User: The target is the PID domain of zebrafish PTB domain-containing engulfment adapter protein 1: AKHFIPYNAKFLGNTEVDQPKGTEVVKDAVRKLKFQRHIKKSEGQKLPKVELQISIYGVKILDPKSKEVQYNCQLHRISFCADDKTDKRIFTFICKDSESNKHLCYVFDSEKCAEEITLTIGQAFDLAYKKFLESGGKDVETRKQIGGLQKRIQDL

The starting design is a 75-residue minibinder: SLLEIVQATIEFFWKVAARVGYNFIAPFLDRLYDLEAQAEAAEKDGDEELYQSVKKETFEILKELNEFLDELENQ

Computed backbone of the complex, before any changes:
Amino acid sequence: AKHFIPYNAKFLGNTEVDQPKGTEVVKDAVRKLKFQRHIKKSEGQKLPKVELQISIYGVKILDPKSKEVQYNCQLHRISFCADDKTDKRIFTFICKDSESNKHLCYVFDSEKCAEEITLTIGQAFDLAYKKFLESGGKDVETRKQIGGLQKRIQDL
Amino acid sequence: SLLEIVQATIEFFWKVAARVGYNFIAPFLDRLYDLEAQAEAAEKDGDEELYQSVKKETFEILKELNEFLDELENQ
Repeated sequence: AKHFIPYNAKFLGNTEVDQPKGTEVVKDAVRKLKFQRHIKKSEGQKLPKVELQISIYGVKILDPKSKEVQYNCQLHRISFCADDKTDKRIFTFICKDSESNKHLCYVFDSEKCAEEITLTIGQAFDLAYKKFLESGGKDVETRKQIGGLQKRIQDL
Repeated sequence: SLLEIVQATIEFFWKVAARVGYNFIAPFLDRLYDLEAQAEAAEKDGDEELYQSVKKETFEILKELNEFLDELENQ
């Protein structure tokens, strides 16, 4: 998509969960991945940095240097997104994997943006839901106003 | 004036944000507030190059909003 909001985060990984939604489900996933991450840290591994690109089509997870897409989580397959109330750096989402059909919980650490990222994903859902509920909708009035402002600029 | 048009554009983007969601419109607003400051400076200083740059960029931001709306319509 041309229009996305980029964020930087650290990626704890993903893990299979048995339900598509739930605060308790994501709490368990976070605990598991933090434990696995603690072990990997003792083995000298650093937490990988990723770029998140959030659009109305979903969430892409990229290597921030190469821009290689590591995961492309389509919005219609994302069933849950939440920031962690007990650790303000943590946010999660659950996405049904298209290959395995398993629910995978993705866990991220963002120093400053966990709540904002969660809200952005929620706004992407709101946009998709509004489109689904509205019959075919163009926003004719908004387009007319864009044209009007552009004409005023040209007439300067 | 150019400043008035940029200010009108800001007000318009706030209305769009109320319908679309602030987070998706916020980057446009950030750019527009920068352009507001530049328009004010260009008019004060008589800086024709800056004036034309602000005109061009404001027009482009409006075009980018149209493109975003196209994506929403076509999904």

Where does it sit?

Model: Its helices 1 and 3 lie against the target helix running from T142 to Q154, while helix 2 meets a patch around target T120, A124 and L127. Every structure and outcome here is computed, and nothing is measured in an assay. Each mutant is compared with the template, the best design so far.

User: How do N66E and E67D alter the interaction?

Model: They leave the predicted interaction about the same, so the starting design remains the template. Binder N66 hydrogen-bonds to target R143 and rests against I146, whereas E66 only grazes them. Binder position 67 makes no lasting contact either way. The contacts don't explain why the lost bonds cost so little.

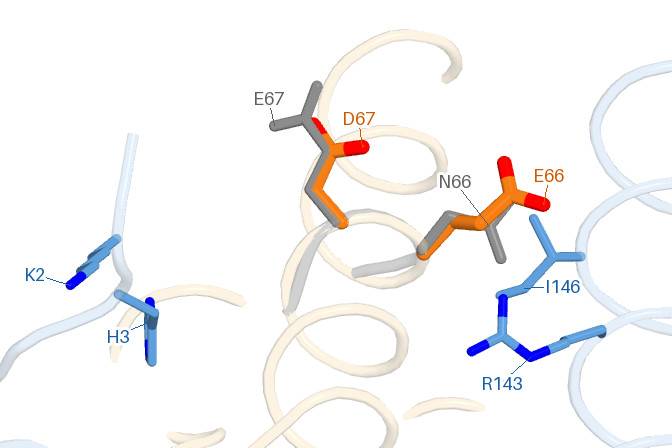
N66E and E67D with target K2, H3, R143 and I146, with old side chains gray, new ones orange and target residues blue. Throughout, dashed lines are the polar contacts of just the one model drawn; only those that persist from model to model count as bonds in the text.

User: With F12V and L72Y, is the binder stronger or weaker?

Model: Far weaker, as predicted. In the template, binder F12 lies against target T142, Q145, I146 and L149, and binder L72 against target I56 and L127. The mutant cannot be placed reliably. Valine may underfill one site or tyrosine crowd the other, but their effects can't be separated.

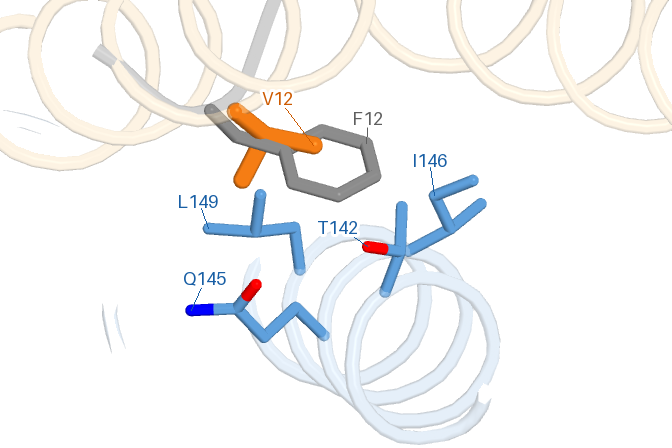
F12V with target T142, Q145, I146 and L149, the old binder overlaid on the new pose.

User: Is I5A with F24E affinity-enhancing, affinity-reducing or affinity-neutral?

Model: Slightly affinity-reducing in the model. Binder A5 scarcely reaches target R152, I153 and L156, which isoleucine covers. Binder F24 fills a largely uncharged site formed by target I5, S55, T120, Q123, A124 and L127, whereas E24 ends up beside the like-charged target D126. The binder shifts, and its E11 gains a salt bridge to target K21, which may soften the loss.

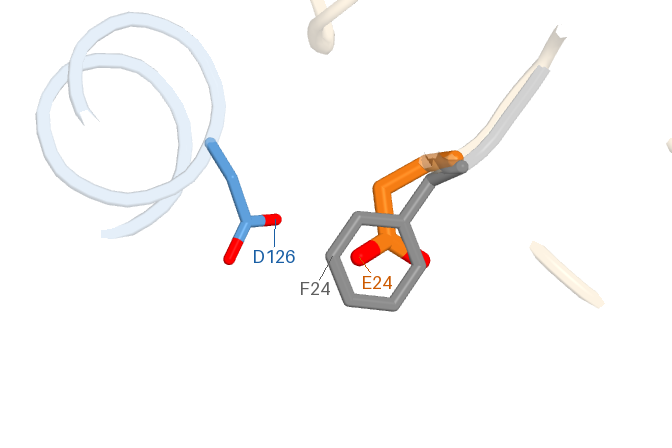
F24E with target D126, the old binder overlaid on the new pose.

User: What do F12A and F24P do to the interaction?

Model: The predicted interaction is diminished. Both aromatic rings are removed from their target patches, and no dependable binding arrangement emerges. Proline may also disturb binder helix 2, though neither substitution can be blamed alone.

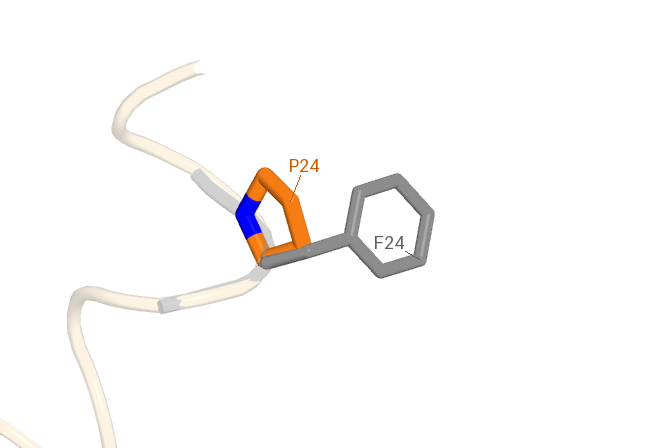
F24P, the old binder overlaid on the new pose, with no target residue near enough to draw.

User: Would I5E with F28W make a stronger or weaker binder?

Model: Stronger, by prediction, and this mutant becomes the template. Binder E5 still touches target R152 and L156 and adds a salt bridge to R152. Binder W28 settles against target H3, which the smaller phenylalanine only brushes. The charge pairing, the larger ring or both could be responsible.

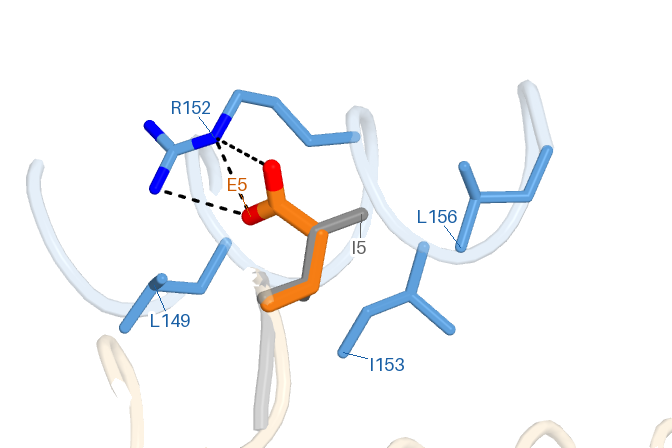
I5E with target L149, R152, I153 and L156.

User: How would you categorise F59Q?

Model: As slightly affinity-enhancing in the model, and it is carried forward. Binder F59 lies against target Q150 and Q154. Q59 instead touches target Q150 and I153 and hydrogen-bonds to the backbone of Q150, while binder E5 now reaches I153 too. A flexible side chain may fit this stretch of helix more easily than a ring.

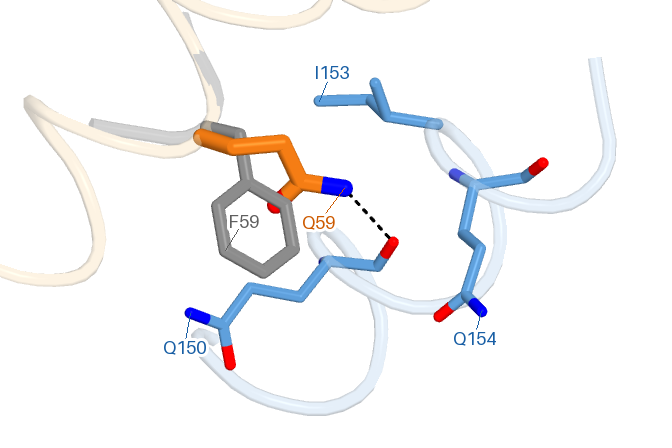
F59Q with target Q150, I153 and Q154.

User: How do A8S and V20F change the interaction?

Model: The computed interaction is enhanced, and both join the template. Binder position 8 only skims target L149 and R152, before and after. Binder F20 meets target L127 as valine does, and binder F24 gains contact with target I54. Fuller hydrophobic coverage of L127 is a plausible cause, but V20F isn't tested alone.

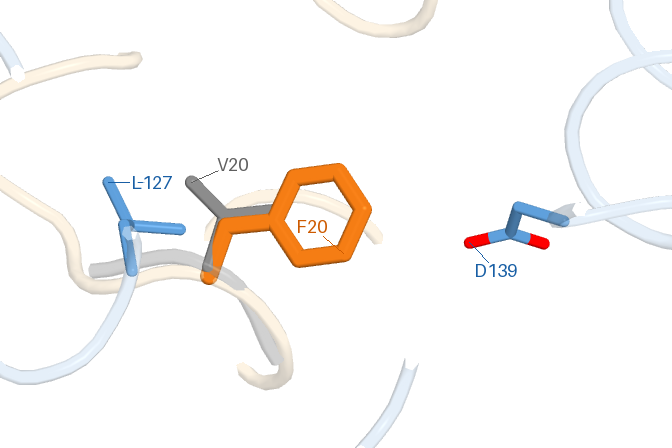
V20F with target L127 and D139.

User: Stronger or weaker with Y22H and Q59F?

Model: Neither; predicted binding is comparable, and the template stays. Binder H22 makes a backbone hydrogen bond with target Q123, which tyrosine hardly touches. Binder F59 trades target I153 for Q154, and binder E5 loses I153 as well. A gain and a loss may be cancelling.

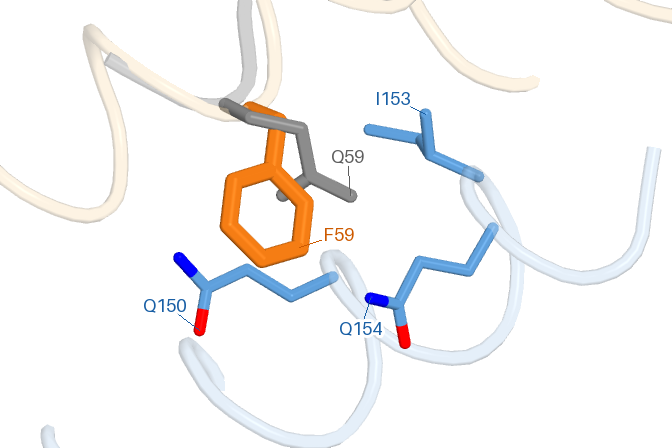
Q59F with target Q150, I153 and Q154.

User: Which category fits F24Y with K55Y?

Model: Strongly affinity-reducing, the model predicts. Template F24 is closely surrounded by target residues including I54, A124 and L127, while binder K55 touches target I153 and hydrogen-bonds to the backbone of L156. The mutant has no trustworthy placement. An added hydroxyl may be hard to bury at position 24, but replacing the lysine could matter too.

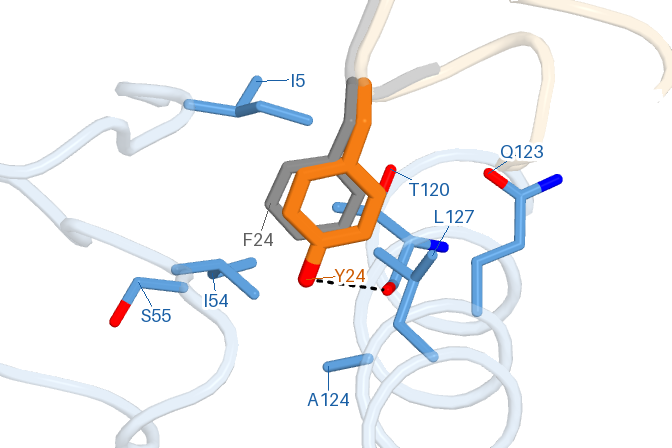
F24Y with target I5, I54, S55, T120, Q123, A124 and L127.

User: How is the interaction affected by N23Q and Q59M?

Model: It is essentially unaltered in the prediction, so neither is kept. Binder N23 already hydrogen-bonds with target E116, T120 and Q123, and the longer Q23 also reaches Y7 and L119. Binder M59 still touches target Q150 and I153 but loses glutamine's hydrogen bond. The extra contacts bring no net gain.

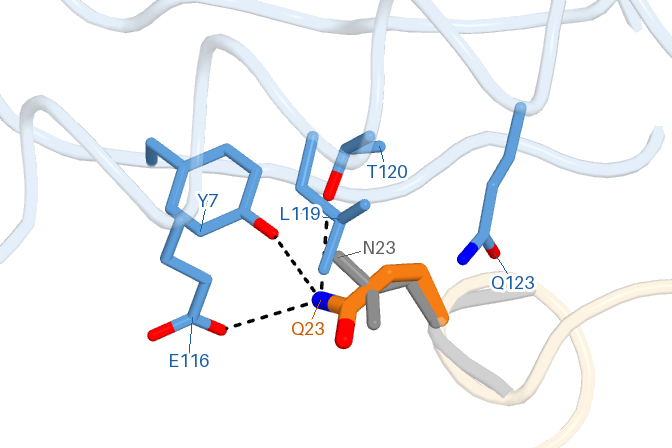
N23Q with target Y7, E116, L119, T120 and Q123.

User: If F20V and F24K are made, is the result stronger or weaker?

Model: Far weaker is the prediction. Both binder phenylalanines lean on target L127 in the template, and without them the binder's position is uncertain. Lysine probably suits the largely nonpolar F24 site poorly, and shrinking position 20 may add to the cost.

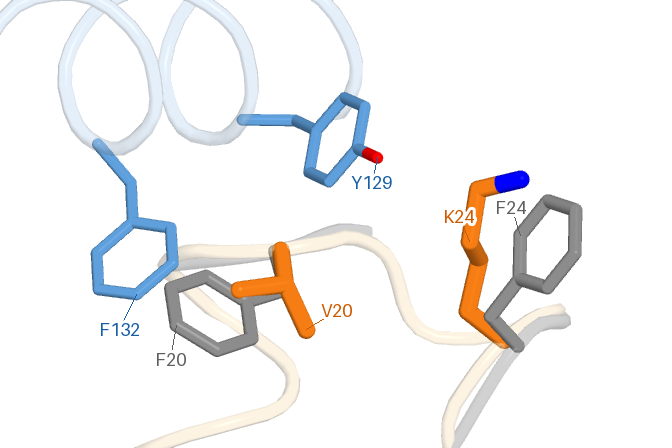
F24K and F20V with target Y129 and F132, the old binder overlaid on the new pose.

User: How would you classify Q59F alone?

Model: Affinity-reducing, as modelled. The binder loses glutamine's hydrogen bond to the backbone of target Q150, and its positions 5 and 59 both leave target I153. This suggests that Y22H offsets a cost in the earlier pairing.

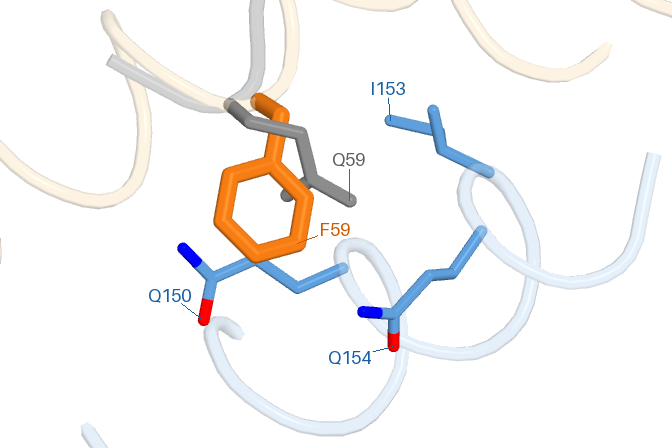
Q59F with target Q150, I153 and Q154.

User: What does F12E do to the interaction?

Model: The predicted interaction is greatly diminished. A short, charged side chain replaces the ring covering target T142, Q145, I146 and L149, and no convincing complex results. This substitution isolates binder position 12, and suggests that target I146 and L149 need a hydrophobic partner there.

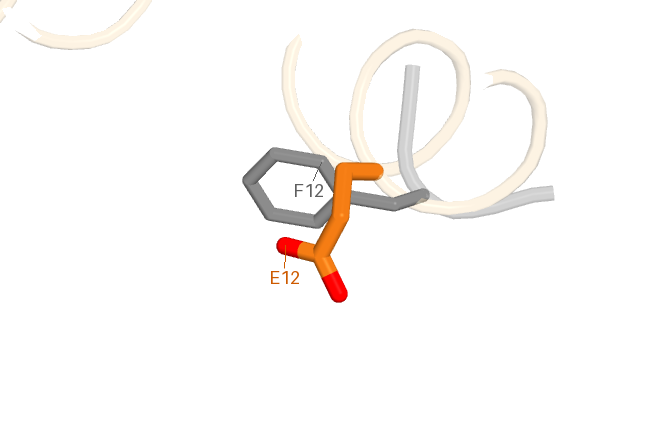
F12E, the old binder overlaid on the new pose, with no target residue near enough to draw.

User: Do N66F and Q75I give a stronger or weaker binder?

Model: Stronger in the model, making this the template. Binder F66 gives up asparagine's hydrogen bonds and lies against target R143 and I146. Binder I75 loses a hydrogen bond to the backbone of target A128 but touches Y57 as well as I56. Nonpolar packing seems to outweigh the lost bonds, although each substitution's share is unknown.

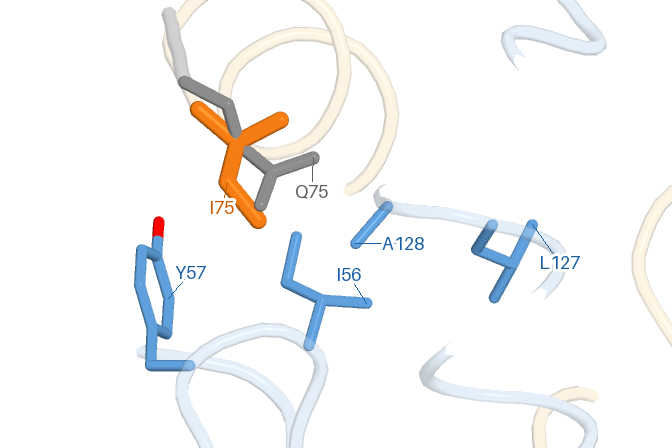
Q75I with target I56, Y57, L127 and A128.

User: On this template, does Q59F enhance affinity, reduce it or leave it alone?

Model: It sharply reduces predicted affinity, so Q59 stays. Again the bond to the backbone of target Q150 goes, and binder positions 5 and 59 lose target I153. Binder F68 also leaves target I56, but the contacts don't clearly explain the larger penalty.

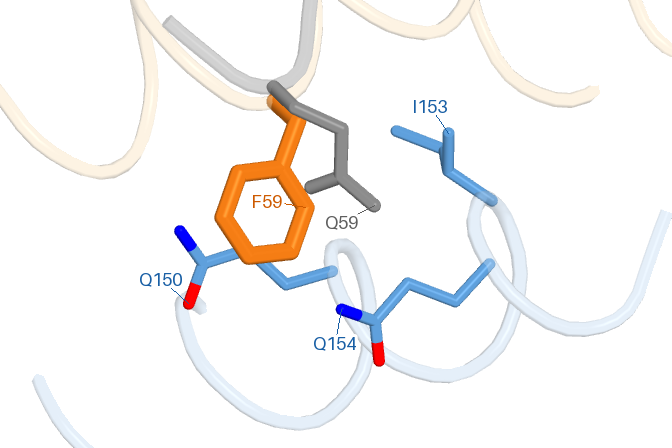
Q59F with target Q150, I153 and Q154.

User: Which design is best overall?

Model: The one carrying I5E, A8S, V20F, F28W, F59Q, N66F and Q75I. It is predicted to bind far better than the start, with a confidently modelled interface.

Its sequence is: SLLEEVQSTIEFFWKVAARFGYNFIAPWLDRLYDLEAQAEAAEKDGDEELYQSVKKETQEILKELFEFLDELENI

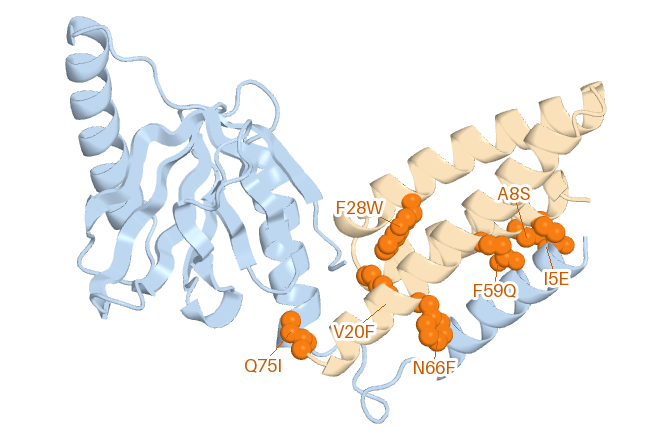
The final complex, with the target pale blue, the binder pale orange and side chains that differ from the start as orange spheres.

User: What does this target want from a binder?

Model: The predictions favor two phenylalanine anchors on the binder: F12 against target I146 and L149, and F24 among target I5, I54, A124 and L127. The case for F12 is more direct, since F24 only ever changes alongside another residue.

Around these, they favor glutamine at binder position 59, beside target Q150 and I153. On the evidence of paired substitutions, they also favor an acidic residue at 5 facing target R152, aromatic rings at 20, 28 and 66, and a hydrophobic residue at 75. The modelled interface retains binder L62, L65, L69 and L72 as nonpolar contacts, binder N23 hydrogen-bonded to target T120, and salt bridges from binder R19 to target D139 and from binder D70 and E73 to target R143, though none is tested singly.

They disfavor glutamate at binder position 12 and phenylalanine at 59. Judging from pairs, it is also best to avoid small side chains at 12, and charged residues, proline or even tyrosine at 24.